Recognition of a HicB family nuclease by a minibinder

The surface covered by the binder centred on an exposed strand edge of a putative HicB family RNase H-like nuclease from Rhizobiaceae. A helix lay on one side of this edge, and on the other was a sheet face bordered by loops.

Target sequence: MKTITYKGYQASVEFDDGALFVKVLHIDDVLVAECDRASEAEAVARDLIDAYLADCKEEGREPAKPYRGSFNVRVTPDLHKRAAMNAAEEGISLNSWIGDAIQQKLEHAGRPDRAEGTASGRRHALRA

Starting binder sequence: MRVIFKMGGVRFSYLAPPEEIEEVAEAFAREAKRAGLSEEEAERLRRRGLNDFAEFLEEYRARQ

The two are predicted to dock like this:
Amino acid sequence: MKTITYKGYQASVEFDDGALFVKVLHIDDVLVAECDRASEAEAVARDLIDAYLADCKEEGREPAKPYRGSFNVRVTPDLHKRAAMNAAEEGISLNSWIGDAIQQKLEHAGRPDRAEGTASGRRHALRA
Amino acid sequence: MRVIFKMGGVRFSYLAPPEEIEEVAEAFAREAKRAGLSEEEAERLRRRGLNDFAEFLEEYRARQ
């Protein structure tokens, strides 16, 4: 697995110059640890995150929050246009429309092949 | 910004503003030498730290 999730943080494993490196993603701090073997990557990531949190607690500092809800995306001009036009048609902001789209994508990613279901799936609008 | 590097048998923790990338890398190299790593190994870790910090800064600035 290329990413590790622990206590709300996400870490990646990268191979570089003959070694493995675990890096915590999406926070305003820099946390990196070398890893000897791929089988140990999860333990290394957890230890790195635990050490960071312990340092913050000992220093009386608030740990960086990994996901603040604001980020940049780059899409094709055609996708940009179509999303904006659909948002306007629905009477919502482009940001809101994109938020809904992300939610839909995540709902499908979290739903294995269970036919129809209890999920608040996309059985409403068919052109979303 | 908190920087934690755990590599080369060296544990490094440093608090610095983003503008001090070279100072962070130099501090990491000094810590590596203090831990008994060769000049060559310390230089490798210095460059690794610079690369990691530079990648972070690109992402950080994109969020401003």

The first strand of the 64-residue binder paired with the backbone of target Val30, Val32 and Glu34, while its second helix lay across the sheet face. All structures here were computed rather than measured, so every effect on binding should be read as a prediction. Each trial mutated the binder and was compared with the baseline, the best design up to that point.

Trial 1. Lysine 6 to aspartate, in the first strand, was predicted to be beneficial and entered the baseline. Both residues made backbone hydrogen bonds to target Val32 and Glu34 and touched target Ala33. The lysine's salt bridge to target Asp47 was lost, so the contacts did not explain the gain.

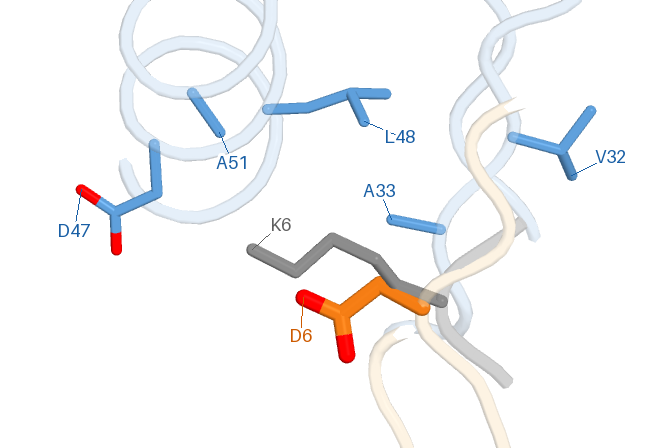
Lysine 6 to aspartate, with the old side chain in gray, the new one in orange, and target residues including Val32, Ala33 and Asp47 in blue. In every panel, a dashed line is a polar contact in that particular model; a bond that most other predictions lack is treated as absent in the text.

Trial 2. Methionine 1 to tyrosine was expected to reduce affinity greatly and was discarded. The methionine, at the start of the first strand, had only grazed target Asp28, Asp29 and Val30. The variant could not be placed reliably on the target, leaving the cause uncertain.

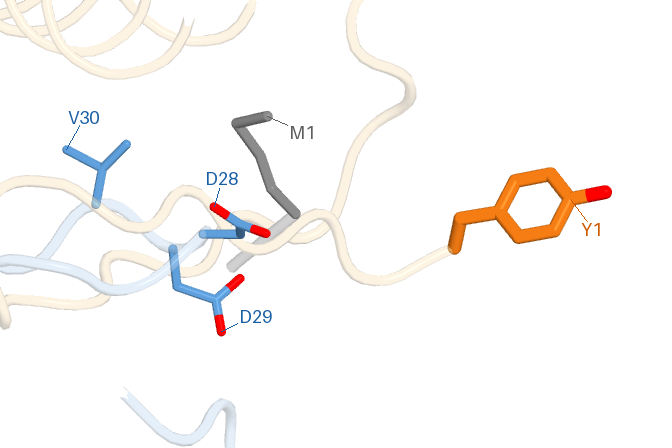
Methionine 1 to tyrosine, superimposed on the baseline pose beside target Asp28, Asp29 and Val30.

Trial 3. With aspartate 52 to phenylalanine, in the second helix, the modelled interaction got stronger, and the mutation was kept. The aspartate had formed a salt bridge with target Lys23 and touched target Val32; the ring lay against both and also reached target Phe21. Covering this largely nonpolar patch probably outweighed the lost ion pair. Binder Arg48 also shifted from target Asp16 to Asp17.

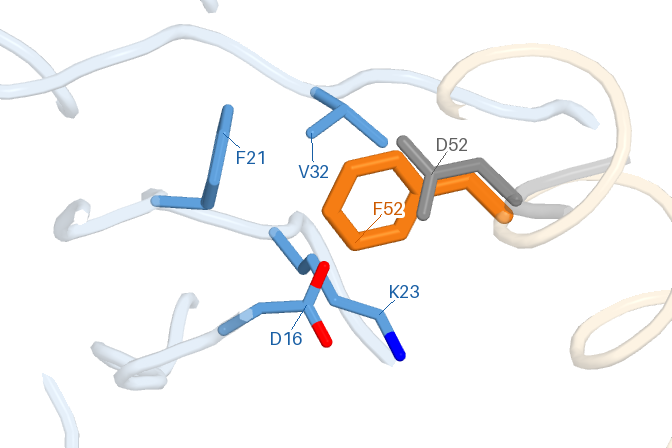
Aspartate 52 to phenylalanine, with target Asp16, Phe21, Lys23 and Val32.

Trial 4. Arginine 2 to valine was predicted to be neutral, and the baseline stood. Valine preserved the first strand's backbone hydrogen bonds to target Asp29 and Val30 and the contact with target Tyr52. A salt bridge to target Glu59 disappeared, but so did the positive charge close to target Arg61, and the two effects may have cancelled.

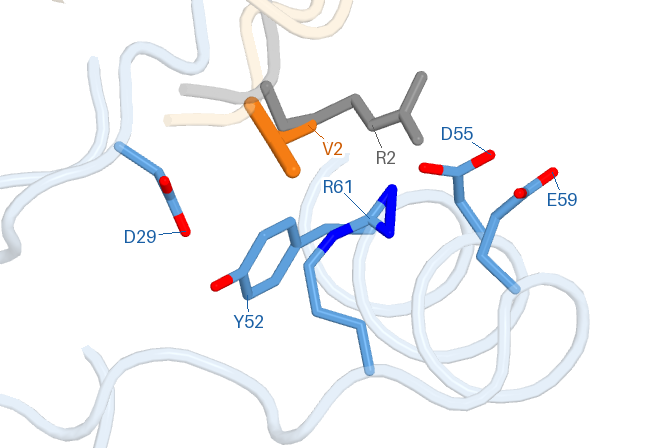
Arginine 2 to valine, with target Asp29, Tyr52, Glu59 and Arg61.

Trial 5. Phenylalanine 52 to tyrosine weakened the modelled interaction and was not adopted. The ring still met target Phe21 but left target Lys23 and Val32, and binder Arg48 lost its hydrogen bond to the backbone of target Asp17. The added hydroxyl perhaps kept the ring from settling on the patch.

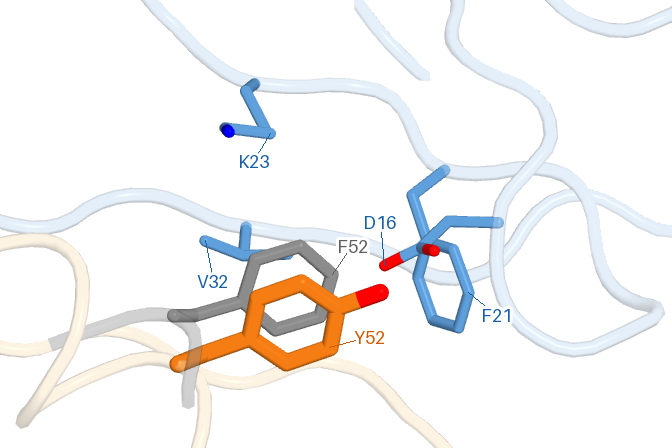
Phenylalanine 52 to tyrosine, with target Phe21, Lys23 and Val32.

Trial 6. The reversal of aspartate 6 to lysine was expected to leave affinity about the same, so Asp6 stayed. The salt bridge to target Asp47 returned, while binder Phe52 lost contact with target Lys23. The earlier advantage of aspartate was not evident in this background.

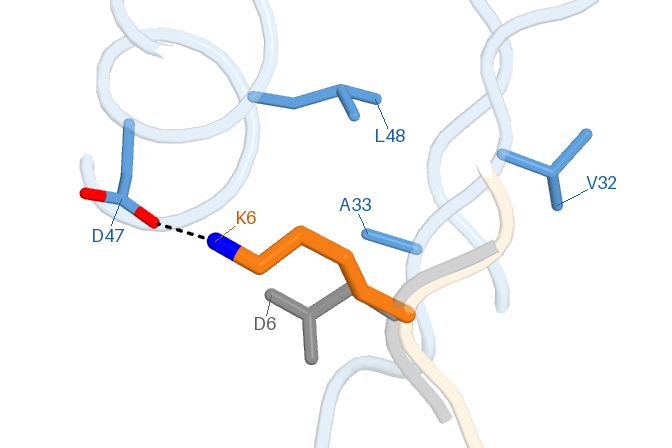
Aspartate 6 to lysine, with target Val32, Ala33 and Asp47.

Trial 7. Methionine 1 to proline was predicted to be neutral and was not retained. Methionine had brushed target Asp28, Asp29, Val30 and Arg61, whereas proline skimmed only the aspartates, and binder Phe53 gained contact with target Val30. Such glancing contacts at the chain end apparently contributed little.

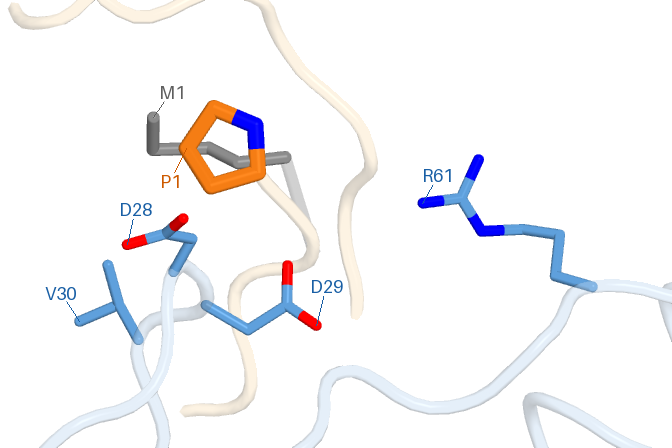
Methionine 1 to proline, with target Asp28, Asp29, Val30 and Arg61.

Trial 8. Isoleucine 4 to tyrosine and phenylalanine 56 to tyrosine were together predicted to be deleterious, and neither was kept. Binder Tyr4 maintained the strand pairing and the contacts with target Leu31 and Leu48, but not that with target Tyr52. In the second helix, binder Tyr56 gained a hydrogen bond to the backbone of target Asp28 and lost touch with target Asp29. Binder Ser13 also lost its hydrogen bond to target Asp55. The cost could not be assigned to either mutation alone.

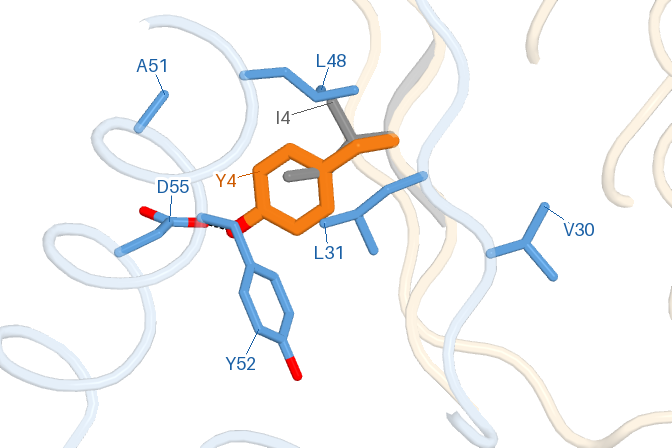
Isoleucine 4 to tyrosine, with target Leu31, Leu48, Tyr52 and Asp55.

Trial 9. Leucine 15 to tyrosine, combined with glutamate 55 to arginine, was expected to enhance affinity, and both joined the baseline. On the second strand, leucine had scarcely reached target Arg61, whereas tyrosine rested against it and formed a hydrogen bond. On the second helix, glutamate had paired with target Lys23 but sat near the like charge of target Glu14. Arginine reversed that arrangement, bridging to target Glu14 and Asp16 while lying near the lysine. Either mutation, or both, could have supplied the gain.

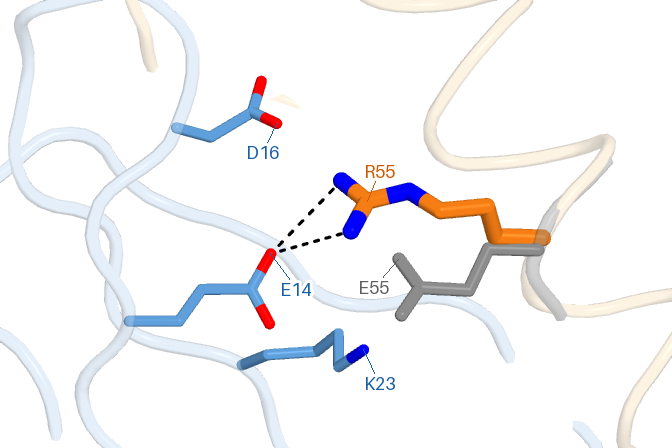
Glutamate 55 to arginine, with target Glu14, Asp16 and Lys23.

Trial 10. With arginine 2 to leucine and phenylalanine 52 to tyrosine, the modelled interaction got weaker, and the pair was dropped. Leucine touched target Asp55 but gave up the salt bridge to target Glu59. Tyrosine lay against target Phe21 and Val32 but lost target Asp16. Binder Phe5 also parted from target Val30 and Val32, and binder Tyr15 lost its hydrogen bond to target Arg61. Trial 5 made the tyrosine a plausible cause, although the leucine was never tested alone.

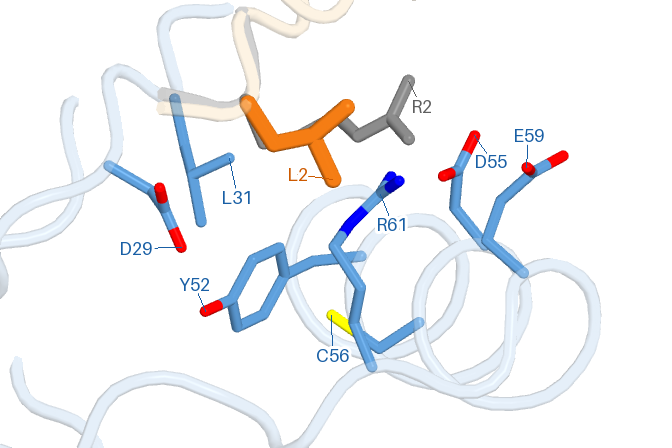
Arginine 2 to leucine, with target Asp29, Tyr52, Asp55, Glu59 and Arg61.

Trial 11. Tyrosine 60 to tryptophan left predicted affinity essentially unchanged, and tyrosine remained. Both rings lay against target Asp28 near the end of the binder's second helix, and the larger one found no additional partner.

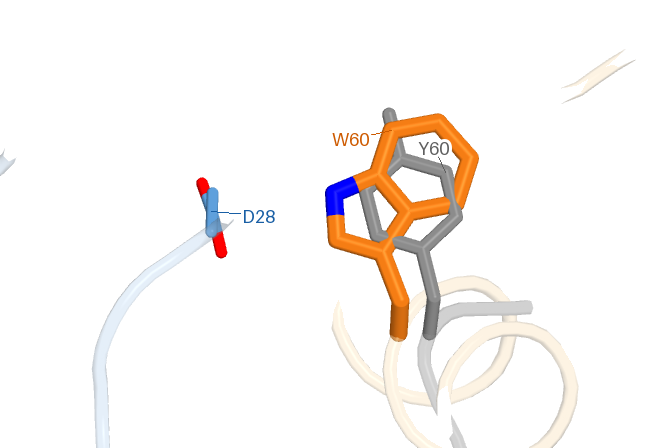
Tyrosine 60 to tryptophan, with target Asp28.

Trial 12. Valine 3 to methionine was expected to reduce affinity and was set aside. Both side chains touched target Val30, so the contacts offered no explanation. Valine's branched side chain generally suits strands, and it may have supported the pairing better than flexible methionine.

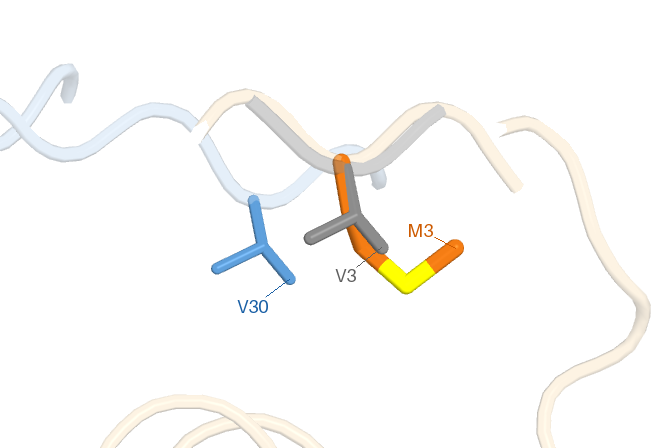
Valine 3 to methionine, with target Val30.

Trial 13. Arginine 55 to proline was predicted to be strongly deleterious and was rejected. The salt bridges to target Glu14 and Asp16 vanished, and proline made no lasting contact in their place. Binder Val3, Phe52 and Phe56 lost contacts as well. Lacking an amide hydrogen, proline probably disturbed the helix in addition to removing the charge.

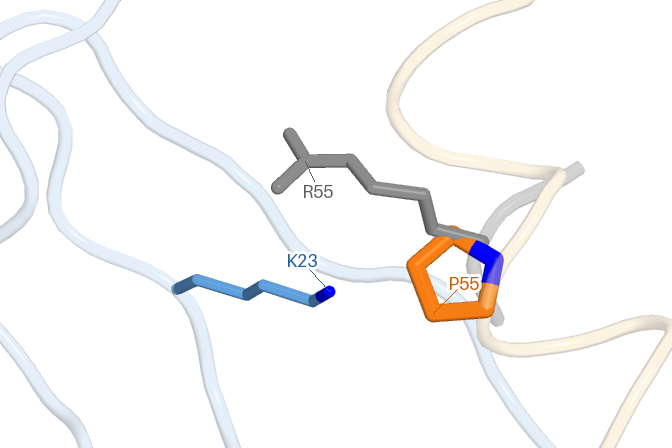
Arginine 55 to proline beside target Lys23, with the baseline binder superimposed on the variant's pose.

Trial 14. Lysine 33 to arginine made no appreciable difference to the modelled interaction, and the baseline was unchanged. The position lay in the binder's first helix, where neither of these similarly charged residues engaged the target consistently.

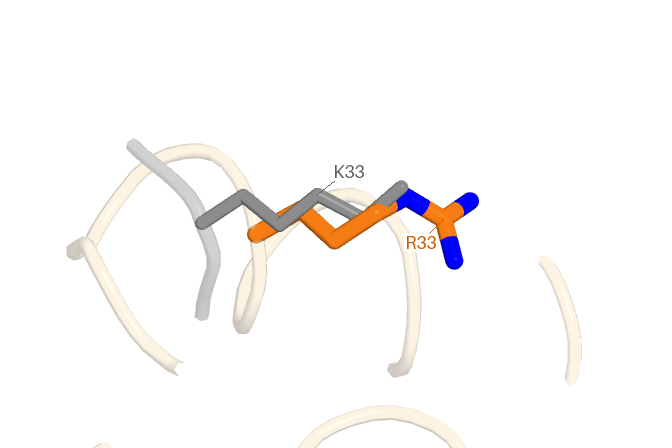
Lysine 33 to arginine, with no target residue near enough to be drawn.

Trial 15. Phenylalanine 56 to valine was predicted to be deleterious, so phenylalanine stayed. The ring had spanned target Asp28, Asp29 and Val30, whereas valine reached only the last of these. The smaller side chain seemed too short to cover the loop leading into the target's edge strand.

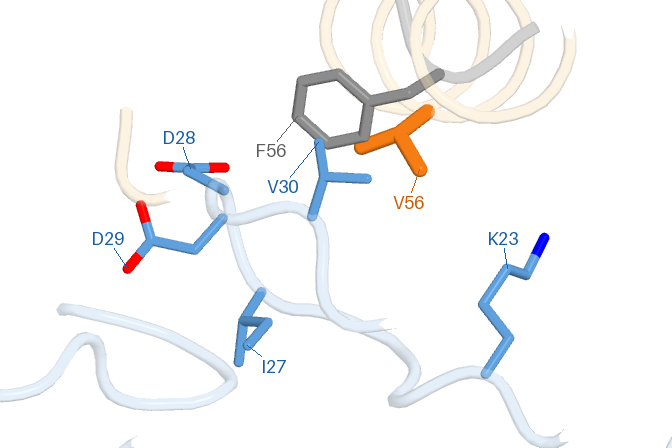
Phenylalanine 56 to valine, with target Asp28, Asp29 and Val30.

Trial 16. Aspartate 6 to lysine, tried on the newer baseline, was again predicted to be neutral and was not kept. Backbone pairing with target Val32 and Glu34 and contact with target Ala33 persisted, this time without a salt bridge to target Asp47. The position appeared to work mainly through its backbone.

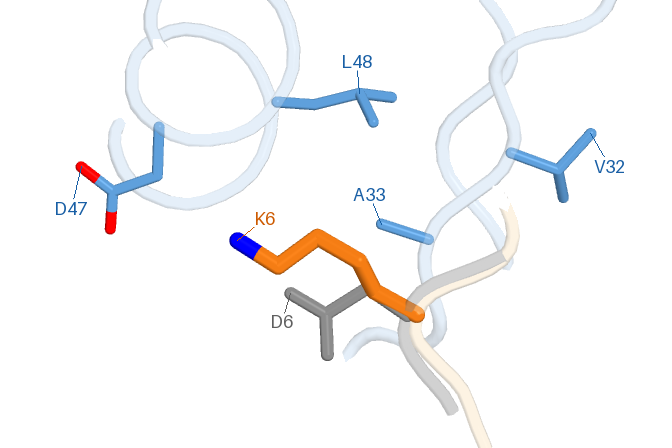
Aspartate 6 to lysine, with target Val32, Ala33, Asp47 and Leu48.

Trial 17. Phenylalanine 53 to leucine strengthened the modelled interaction and was carried forward. In the baseline the ring had made no persistent target contact, while leucine settled against target Val30, perhaps because its smaller, more flexible side chain fitted better. Nearby, binder Phe52 traded target Asp16 for Lys23, and binder Arg55 lost its salt bridge to target Asp16.

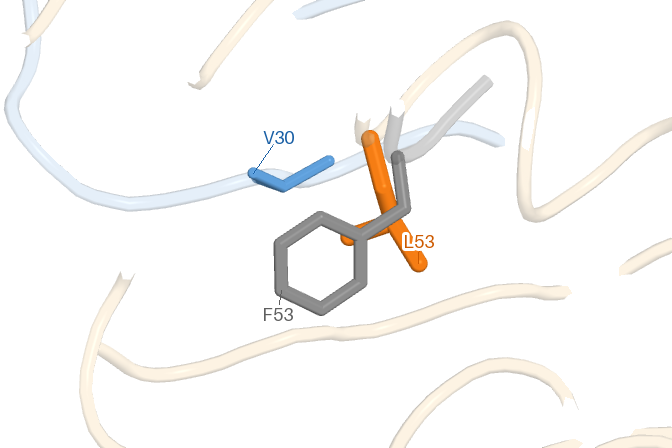
Phenylalanine 53 to leucine, with target Val30.

Trial 18. Tyrosine 15 to phenylalanine, together with leucine 53 to arginine, was expected to reduce affinity sharply, and both were discarded. Phenylalanine still lay against target Arg61 but had no hydroxyl for the hydrogen bond. The new arginine hardly reached target Val30 and put a charge where leucine had made a nonpolar contact. Both changes were plausible costs, but their shares were not separated.

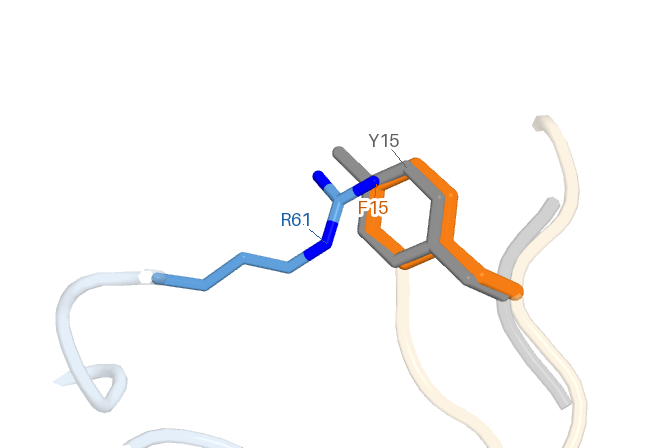
Tyrosine 15 to phenylalanine, with target Arg61.

Trial 19. With arginine 48 to phenylalanine, the modelled interaction got weaker, and arginine was retained. The ring kept contact with target Phe21 and added target Val32, which binder Met7 no longer touched. It forfeited the salt bridge to target Asp17 and the hydrogen bond to that residue's backbone, suggesting that polar bonds mattered more here than extra nonpolar surface.

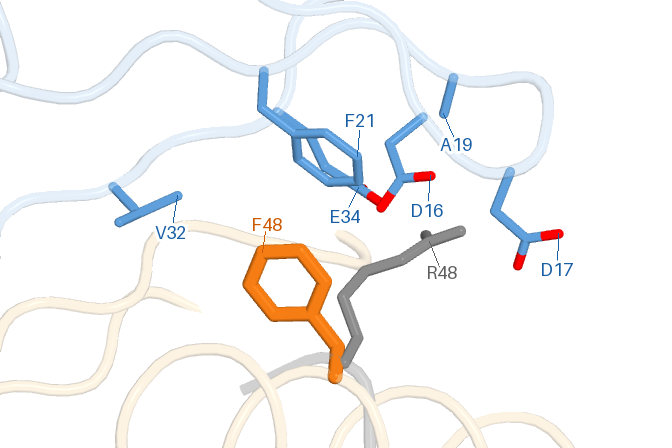
Arginine 48 to phenylalanine, with target Asp16, Asp17, Phe21 and Val32.

The best design overall was the baseline established in trial 17, which differed from the start at binder Asp6, Tyr15, Phe52, Leu53 and Arg55. It was predicted to bind far better than the starting design, and its interface was modelled with confidence.

Final binder sequence: MRVIFDMGGVRFSYYAPPEEIEEVAEAFAREAKRAGLSEEEAERLRRRGLNFLARFLEEYRARQ

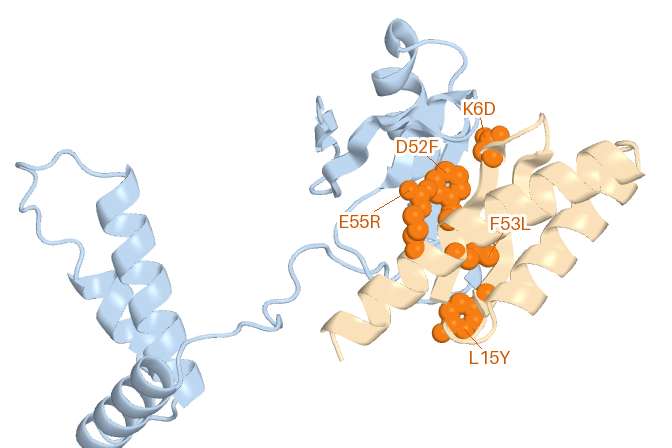
The whole final complex, with the target in pale blue, the binder in pale orange, and side chains that differ from the start as orange spheres.

Against this target, the predictions favored a binder strand paired to the exposed edge through the backbone of positions 2, 4 and 6. Valine could replace arginine at position 2, and aspartate's advantage over lysine at position 6 was inconsistent. Along the strand, binder Val3, Phe5 and Met7 together covered target Val30, Val32 and Phe21, while binder Ile4 met target Leu31, Leu48 and Tyr52.

On the binder's second helix, the predictions favored nonpolar side chains of the appropriate size over the sheet face and adjoining loop: phenylalanine at 52, leucine at 53 and phenylalanine at 56. At the rim they favored polar partners, with binder Arg48 facing target Asp17, binder Arg55 facing target Glu14, and binder Tyr15 bonded to target Arg61, although the last two were introduced only as a pair.

The changes to avoid, by the same predictions, were tyrosine at binder position 1 and proline at 55 above all, followed by methionine at 3, phenylalanine at 48, tyrosine at 52 and valine at 56. Tyrosines at 4 and 56 were disfavored in combination, and phenylalanine at 15 with arginine at 53 was strongly so.